Designing a minibinder against Mini-ribonuclease 3

A tyrosine on one of the target's helices sits in the middle of this site, with nonpolar and aromatic neighbors, a rim of charged side chains and a loop running toward the chain's end. The target is Mini-ribonuclease 3 from an Oscillospiraceae bacterium, and the sequence shown may be just one domain.

Target sequence: MLNPEKPGNKAILNDLGVKALAYLGDAVFELIVREHLVVSTGVSDPGKLNKLAASYVKATEQSRAVSRIEEFLTEEESAVYRRGRNINGVSVPHSASAVEYRRSTGLETLFAYLYLSGKNERIRELFYRAFPDGTFEDKA

Starting binder, 67 residues: QRRFKYDLSDPEGRARLFHELMRLKFDLKRQGASKEEIKRAIERAMRENGYDPEKYADLMARLLFSQ

Backbone model:
């Protein structure tokens, strides 16, 4: 892992292209979602697990997740998030869904940065703060 | 105050309860709580919301497992 406190690793992390971090971050986010569902539900069937995961991976849900954690991000984390959110060279869509897509990309970029930095517990902390599904709806 | 009521016969309900309790765990860790203080707080939160921690010992073990 590329712990940024080790000599040379911060320079390597800074040299990684933000698009490559976003690319990796998609996989990191999927990993965290799958870990959560396997550990929390006791479900063994992959088809059922995939259906449960679908709501977490939607850009609208990831954009809402960002809104819940922005105040808990360090300055370094916020900067990484913004770099991913503001990736240059993307064909610019002119719709509101583009905003959600960019915010989701920022979150994934942040998760990739933390993953390469060896900060897996921080990824989990942010994930569980970001997805408070248990409080958004009363069930009788 | 945390108020939640989930159907634990439903996997989504189990995932949602786990989410709430992990969020509580991380909040307490940030405040400097010990492992024992976290365990007692999770058990209290479960009981206050109508869940018996002993009936769900496997869930408790997974929540408290060190990452």
């Amino acid at each position: 892992m590329l712990n940024p406190e080790k000599p040379g690793n911060k320079a390597i992390l800074n040299d990684l292209g933000v698009k490559a971090l976003a690319y990796l971050g998609d996989a990191v986010f999927e990993l965290i979602v799958r870990e959560h569902l396997v550990v929390s539900t006791g479900v063994s069937d992959p088809g059922k697990l995939n259906k449960l995961a679908a709501s977490y991976v939607k850009a609208t849900e990831q954009s809402r997740a960002v809104s819940r954690i922005e105040e808990f991000l360090t300055e370094e984390e916020s900067a990484v998030y913004r770099r991913g959110r503001n990736i240059n060279g993307v064909s610019v869509p002119h719709s509101a869904s583009a905003v959600e897509y960019r915010r989701s990309t920022g979150l994934e970029t942040l998760f990739a940065y933390l993953y390469l930095s060896g900060k897996n517990e921080r990824i989990r902390e942010l994930f569980y703060r970001a997805f408070p599904d248990g409080t958004f709806e009363d069930k009788a | 105050q945390r108020r939640f009521k989930y159907d634990l016969s439903d996997p989504e309900g189990r995932a949602r309860l786990f989410h709430e309790l992990m969020r509580l765990k991380f909040d307490l860790k940030r405040q400097g709580a010990s492992k024992e203080e976290i365990k007692r707080a999770i058990e209290r939160a479960m009981r206050e919301n109508g869940y018996d921690p002993e009936k769900y010992a496997d869930l408790m073990a997974r929540l408290l497992f060190s990452q």

The tyrosine is target Y128, and the binder faces it with its first helix. Every structure and every verdict on binding here is a computed prediction, not a measurement. Each candidate carries mutations in the binder and is compared with the reference, the best design so far.

1. Binder E12 grazes target L52, while R62, in the third helix, rests on target V39 and hydrogen-bonds to its backbone. What does E12→V + R62→Q do? The candidate underperforms in silico. It has no reliable modelled pose, and the effects of the two mutations cannot be separated.

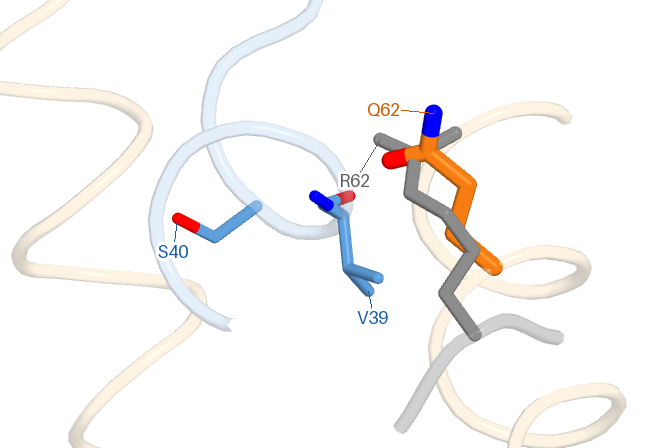
R62→Q beside target V39 and S40, with the old side chain in gray, the new one in orange and target residues in blue. The close-ups each come from a single predicted structure, whose polar contacts are dashed; the text counts only contacts that most of the models share.

2. F18, in the first helix, nestles among target H36, V39, S40 and Y128. How does F18→E fare? It underperforms by a wide margin in silico. No dependable pose emerges, probably because a carboxylate is costly to bury where an aromatic ring fitted.

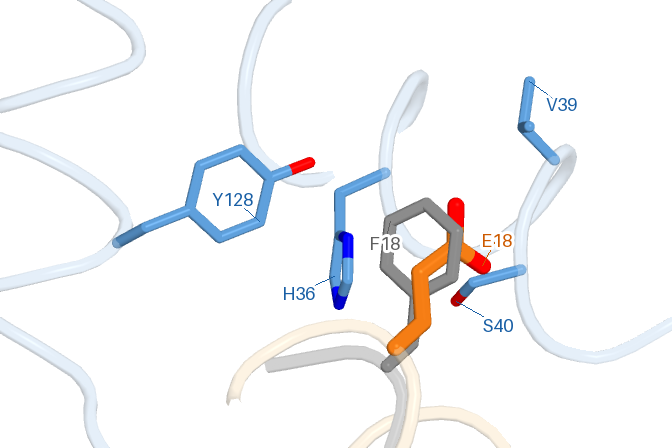
F18→E with target H36, V39, S40 and Y128.

3. R16, on the same helix, lies against G134 in the target's loop. Is R16→Y an improvement? In silico, it underperforms the reference. The tyrosine hydrogen-bonds to the backbone of target D133 and touches D133, G134 and F136, while binder E12 settles against target L52. These added contacts do not explain the loss.

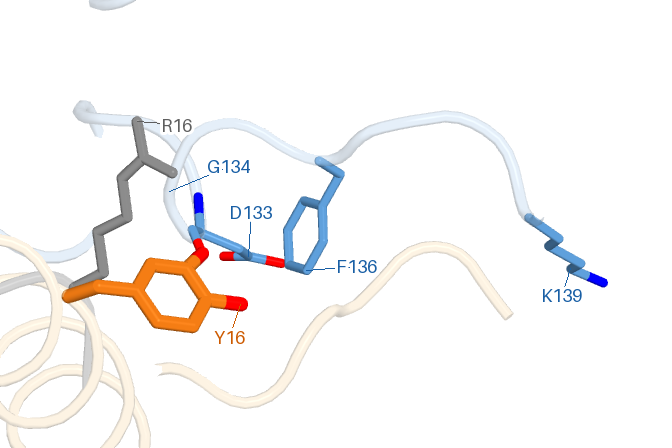
R16→Y with target D133, G134, F136 and K139.

4. P11, early in the first helix, sits against target T41 and V43. What comes of P11→F? This candidate underperforms in silico. Its placement is uncertain, and the large ring may fit poorly where compact proline did well.

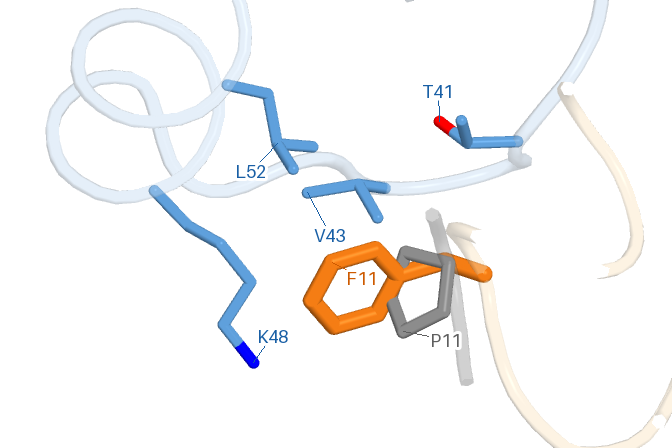
P11→F with target T41, V43, K48 and L52.

5. Q67, the binder's last residue, only brushes target R124. Does Q67→P make a difference? The candidate runs level with the reference in silico and is not kept. Proline does lean on R124, but a contact at a presumably mobile chain end seems to count for little.

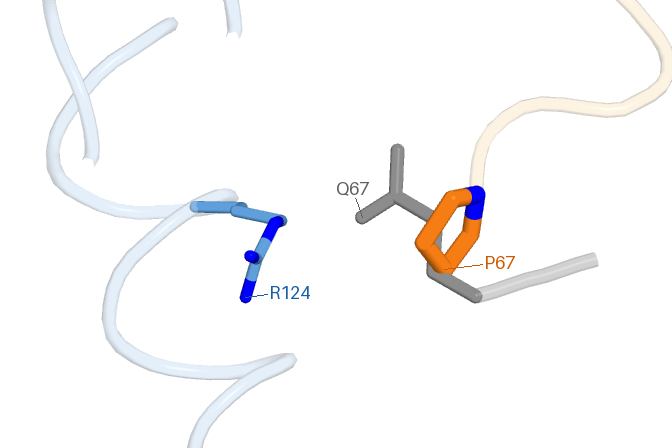
Q67→P with target R124.

6. In the first helix, H19 hydrogen-bonds to target H36, Y56 and the backbone of F131, and also touches F127 and Y128. F26 lies across target E121, R124 and E125. How does H19→F + F26→Y compare? The pair underperforms in silico. F19 contacts target H36, Y128, F131 and P132 without histidine's hydrogen bonds, and Y26 adds a contact with Y128. A bulky ring with no polar partner may be the trouble, but either mutation could be responsible.

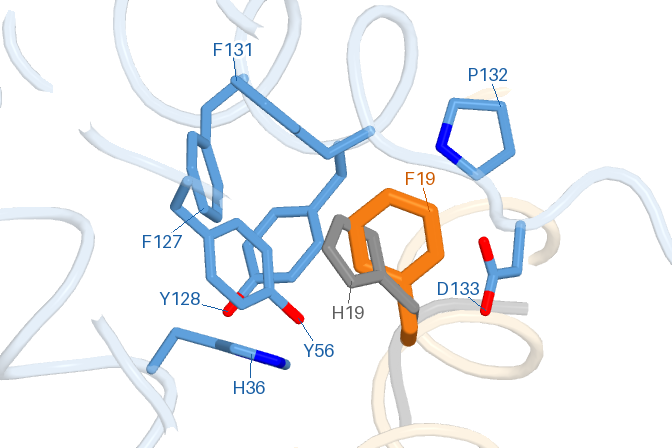
H19→F with target H36, Y56, F127, Y128, F131 and P132.

7. What if H19, with its bonds to target H36, Y56 and F131, is changed by H19→R? The result is about even in silico, so histidine stays. Arginine keeps the hydrogen bonds to Y56 and the F131 backbone, which may let it stand in. Elsewhere, target D133 gains a hydrogen bond from binder Y6 but comes close to the like charge of binder E20.

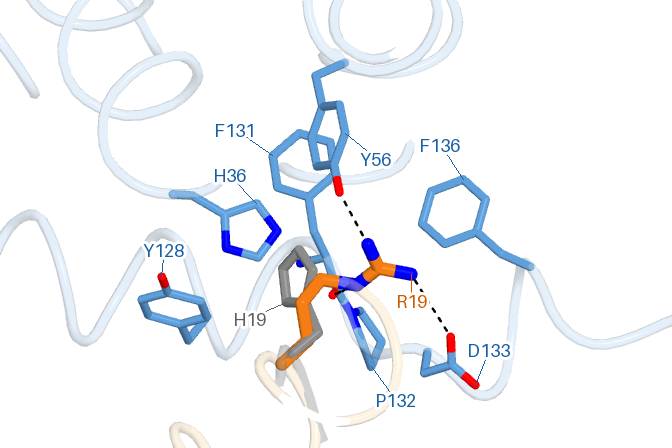
H19→R with target H36, Y56, Y128, F131 and P132.

8. And what does H19→S do in that same cluster of target rings? It outperforms the reference in silico and takes its place. Serine keeps only the contact with target Y128 and the hydrogen bond to the F131 backbone, and binder F18 loses touch with target H36. Perhaps a small polar side chain relieves crowding while keeping a useful bond, so that fewer contacts give a better fit.

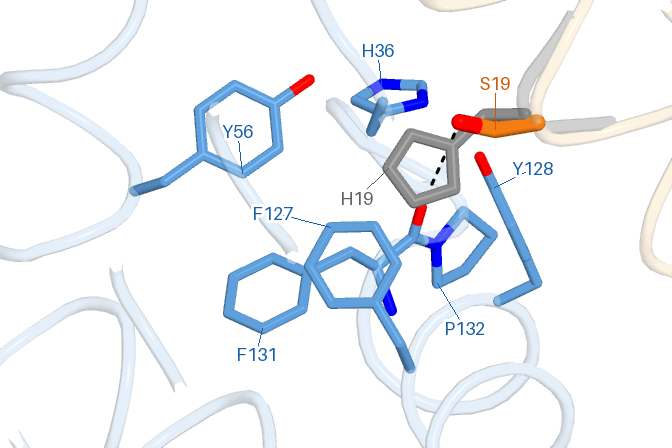
H19→S with target H36, Y56, Y128 and F131.

9. In the new reference, P11 touches target T41, V43 and K48. Where does P11→G lead? The candidate underperforms in silico. Glycine only skims target T41, V43 and L52, although binder S19 gains a hydrogen bond to target H36. With phenylalanine also losing here, proline's modest bulk and rigidity appear to suit the spot.

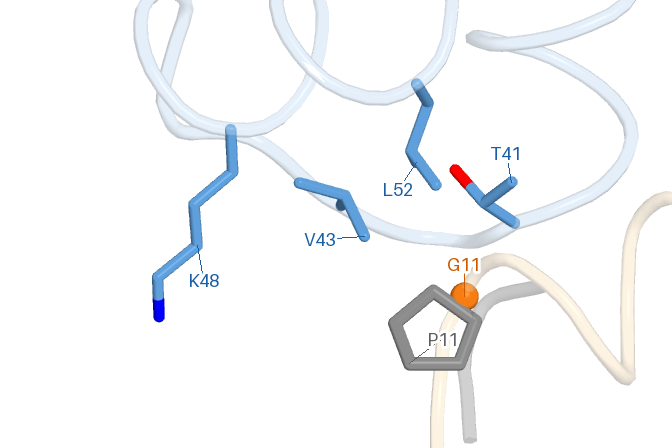
P11→G with target T41, V43, K48 and L52.

10. Along the first helix, A15 lightly touches target H36, L37, S40, T41 and Y56, and M22 rests on target Y128. What is the effect of A15→R + M22→L? In silico, the candidate underperforms heavily. It cannot be placed with confidence. Arginine may overfill alanine's space, or branched leucine may meet the ring less well than methionine; the pair does not tell us which.

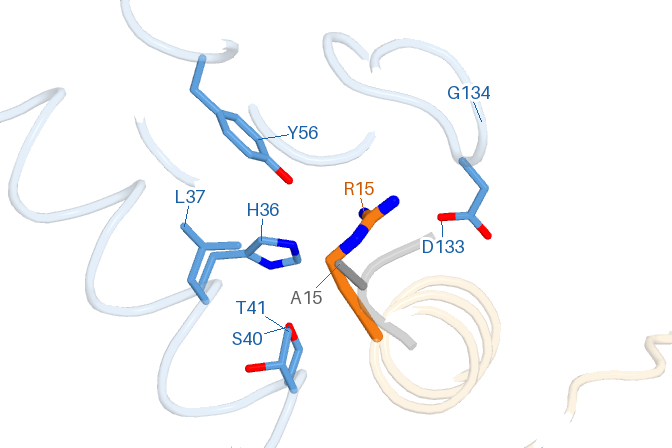
A15→R with target H36, L37, S40, T41 and Y56.

11. K29, late in the first helix, forms a salt bridge with target E121. How does K29→L turn out? It underperforms severely in silico. No trustworthy pose remains. Leucine cannot pair with a glutamate, which suggests that this bridge at the rim helps hold the helix in position.

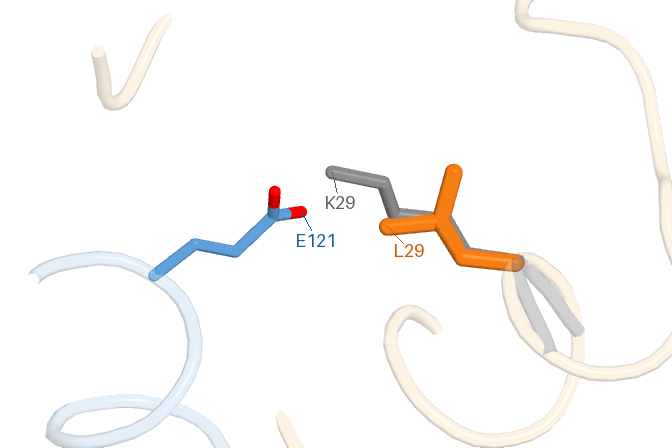
K29→L laid onto the reference's pose, with target E121.

12. L59, in the third helix, has no consistent contact with the target. Does L59→I matter? It does, and the candidate underperforms in silico. Isoleucine makes no lasting contact either, but binder E20 now lies against the similarly charged target D133. The effect is probably indirect, perhaps through altered packing inside the binder.

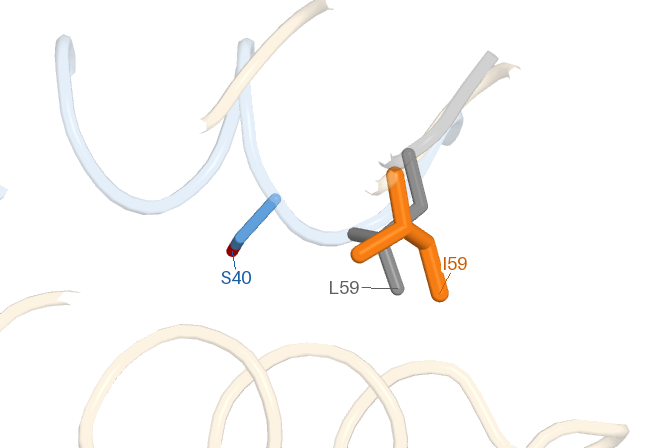
L59→I with target S40.

13. M22 leans on the ring of target Y128. What happens with M22→R? The mutation underperforms by a large margin in silico. The model offers no firm pose, and a likely reason is that a charged group replaces a flexible nonpolar one at the center of the interface.

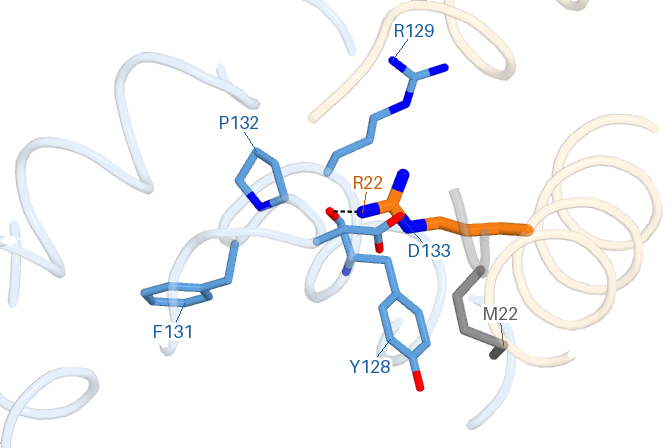
M22→R with target Y128, R129, F131, P132 and D133.

14. R62 covers target V39 and hydrogen-bonds to its backbone. What does R62→F bring? The candidate roughly ties in silico, and arginine is retained. Phenylalanine still covers V39 but loses the bond, while binder R14 and L59 gain contacts with target S40. These changes may offset one another, and the bond itself seems dispensable.

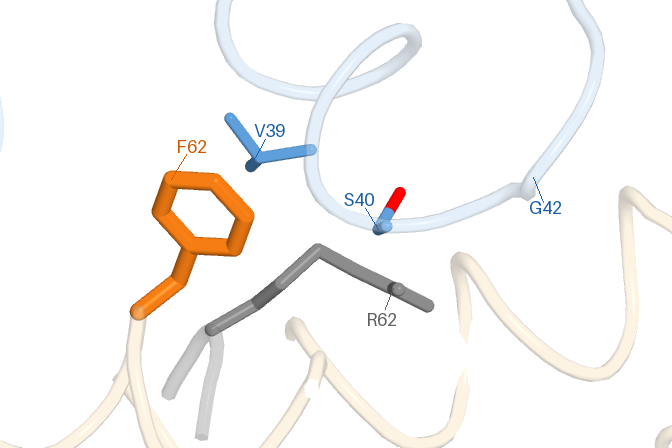
R62→F with target V39, S40 and G42.

15. S66, in the binder's tail, makes no sustained contact with the target. How does S66→L perform? This candidate outperforms in silico and becomes the reference. Leucine reaches target E35 and V39, plausibly extending the nonpolar cover that binder F18 and R62 already give the valine.

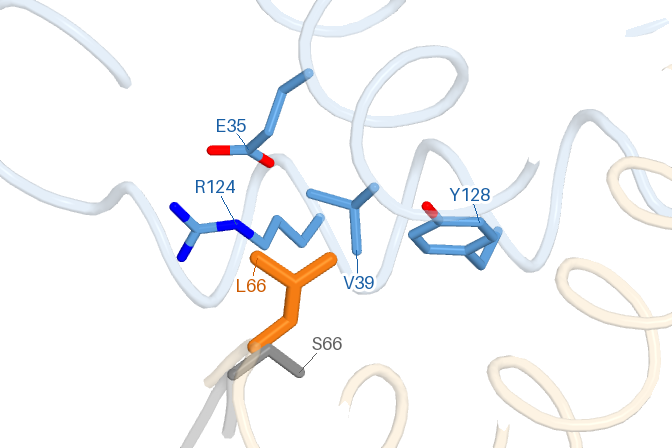
S66→L with target E35, V39, R124 and Y128.

16. Y6, in the loop before the first helix, now rests on target D133 and hydrogen-bonds to its backbone. What follows from Y6→N? In silico, it underperforms drastically. The pose is no longer well defined, possibly because asparagine is too short to hold the target's loop.

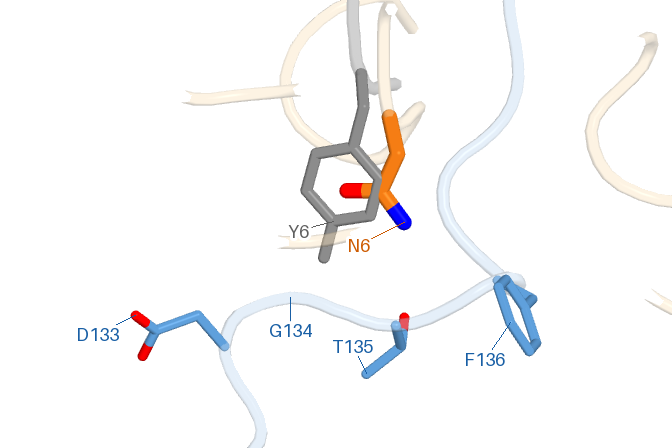
Y6→N laid onto the reference's pose, with target D133, G134, T135 and F136.

17. Like Y6, E20 in the first helix touches target D133. How does Y6→N + E20→L do? The pair outperforms the reference in silico, and both mutations are carried forward. N6 has no stable target contact, but L20 lies against target P132, T135 and F136. Binder R16 gains P132 and the D133 backbone, and R14 touches target S40. Since Y6→N alone loses, E20→L makes the difference, probably by trading an acid next to an acid for a nonpolar grip on the loop. Whether N6 helps is unknown, because E20→L is not tried alone.

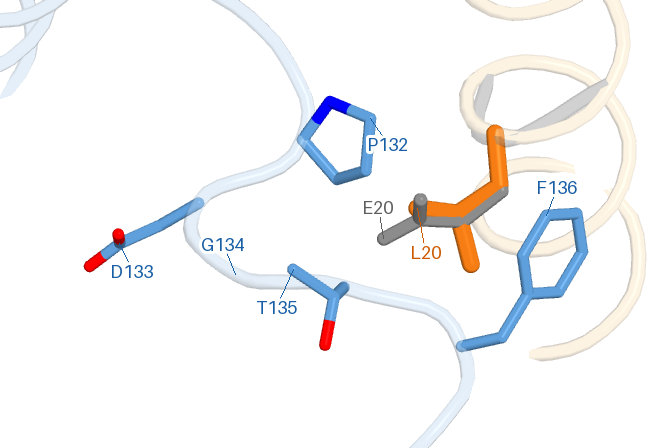
E20→L with target P132, D133, G134, T135 and F136.

18. A15 remains in light contact with target H36, L37, S40, T41 and Y56, and L66 lies on target E35 and V39. What does A15→D + L66→E yield? The candidate underperforms sharply in silico. No convincing pose is found. Aspartate may be buried in a tight space, and glutamate would face the negative charge of target E35, but neither can be singled out.

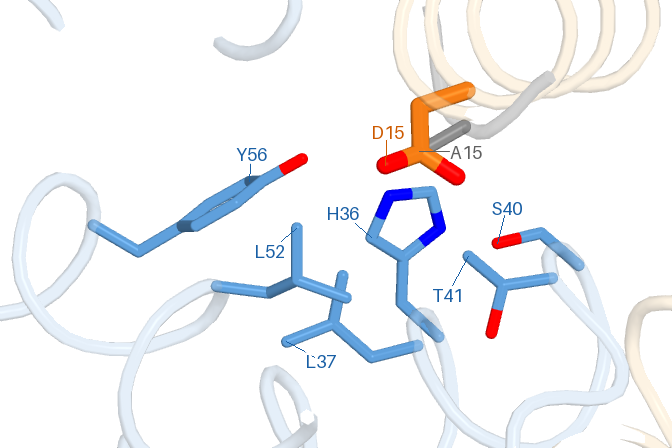
A15→D laid onto the reference's pose, with target H36, L37, S40, T41, L52 and Y56.

The best design overall is candidate 17, which carries Y6→N + H19→S + E20→L + S66→L. It far outperforms the starting binder in silico, and its interface is predicted with confidence.

Final sequence: QRRFKNDLSDPEGRARLFSLLMRLKFDLKRQGASKEEIKRAIERAMRENGYDPEKYADLMARLLFLQ

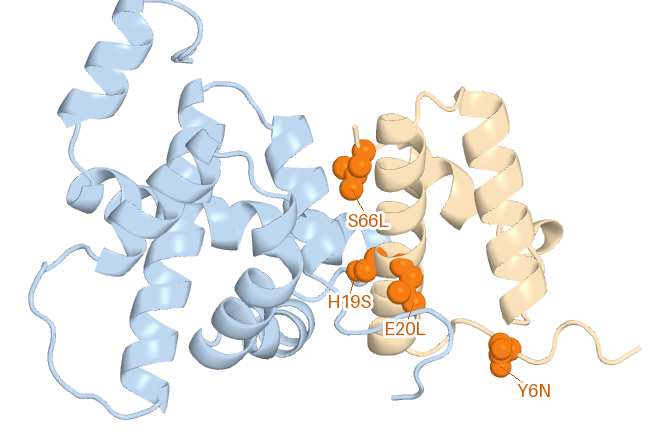
The final complex, with the target in pale blue, the binder in pale orange and the side chains that differ from the start as orange spheres.

What does this target want from a binder? The predictions favor a helix with a nonpolar center around target Y128, supplied by aromatic F18 and flexible M22, with a small polar residue at binder position 19. At one end, compact P11 suits target T41 and V43. At the other, they favor a positive K29 opposite target E121. The final model also pairs binder D27 with target R129 and binder R30 with target E125, though neither pair is tested.

On the flanks, the predictions favor leucine at binder position 66, over target V39, and at position 20, against target P132, T135 and F136. In the final model, binder L17, L21, A45 and N49 also gather around target F136, while binder R16 and R23 hydrogen-bond to the loop's backbone. Positions 62 and 67 each tolerate a very different side chain.

The predictions argue against glutamate at binder position 18, arginine at 22, losing the charge at 29, phenylalanine or glycine at 11, tyrosine at 16 and isoleucine at 59. They also disfavor shortening Y6 while E20 still faces target D133. Keeping position 15 small and uncharged looks prudent, although that evidence comes only from paired mutations.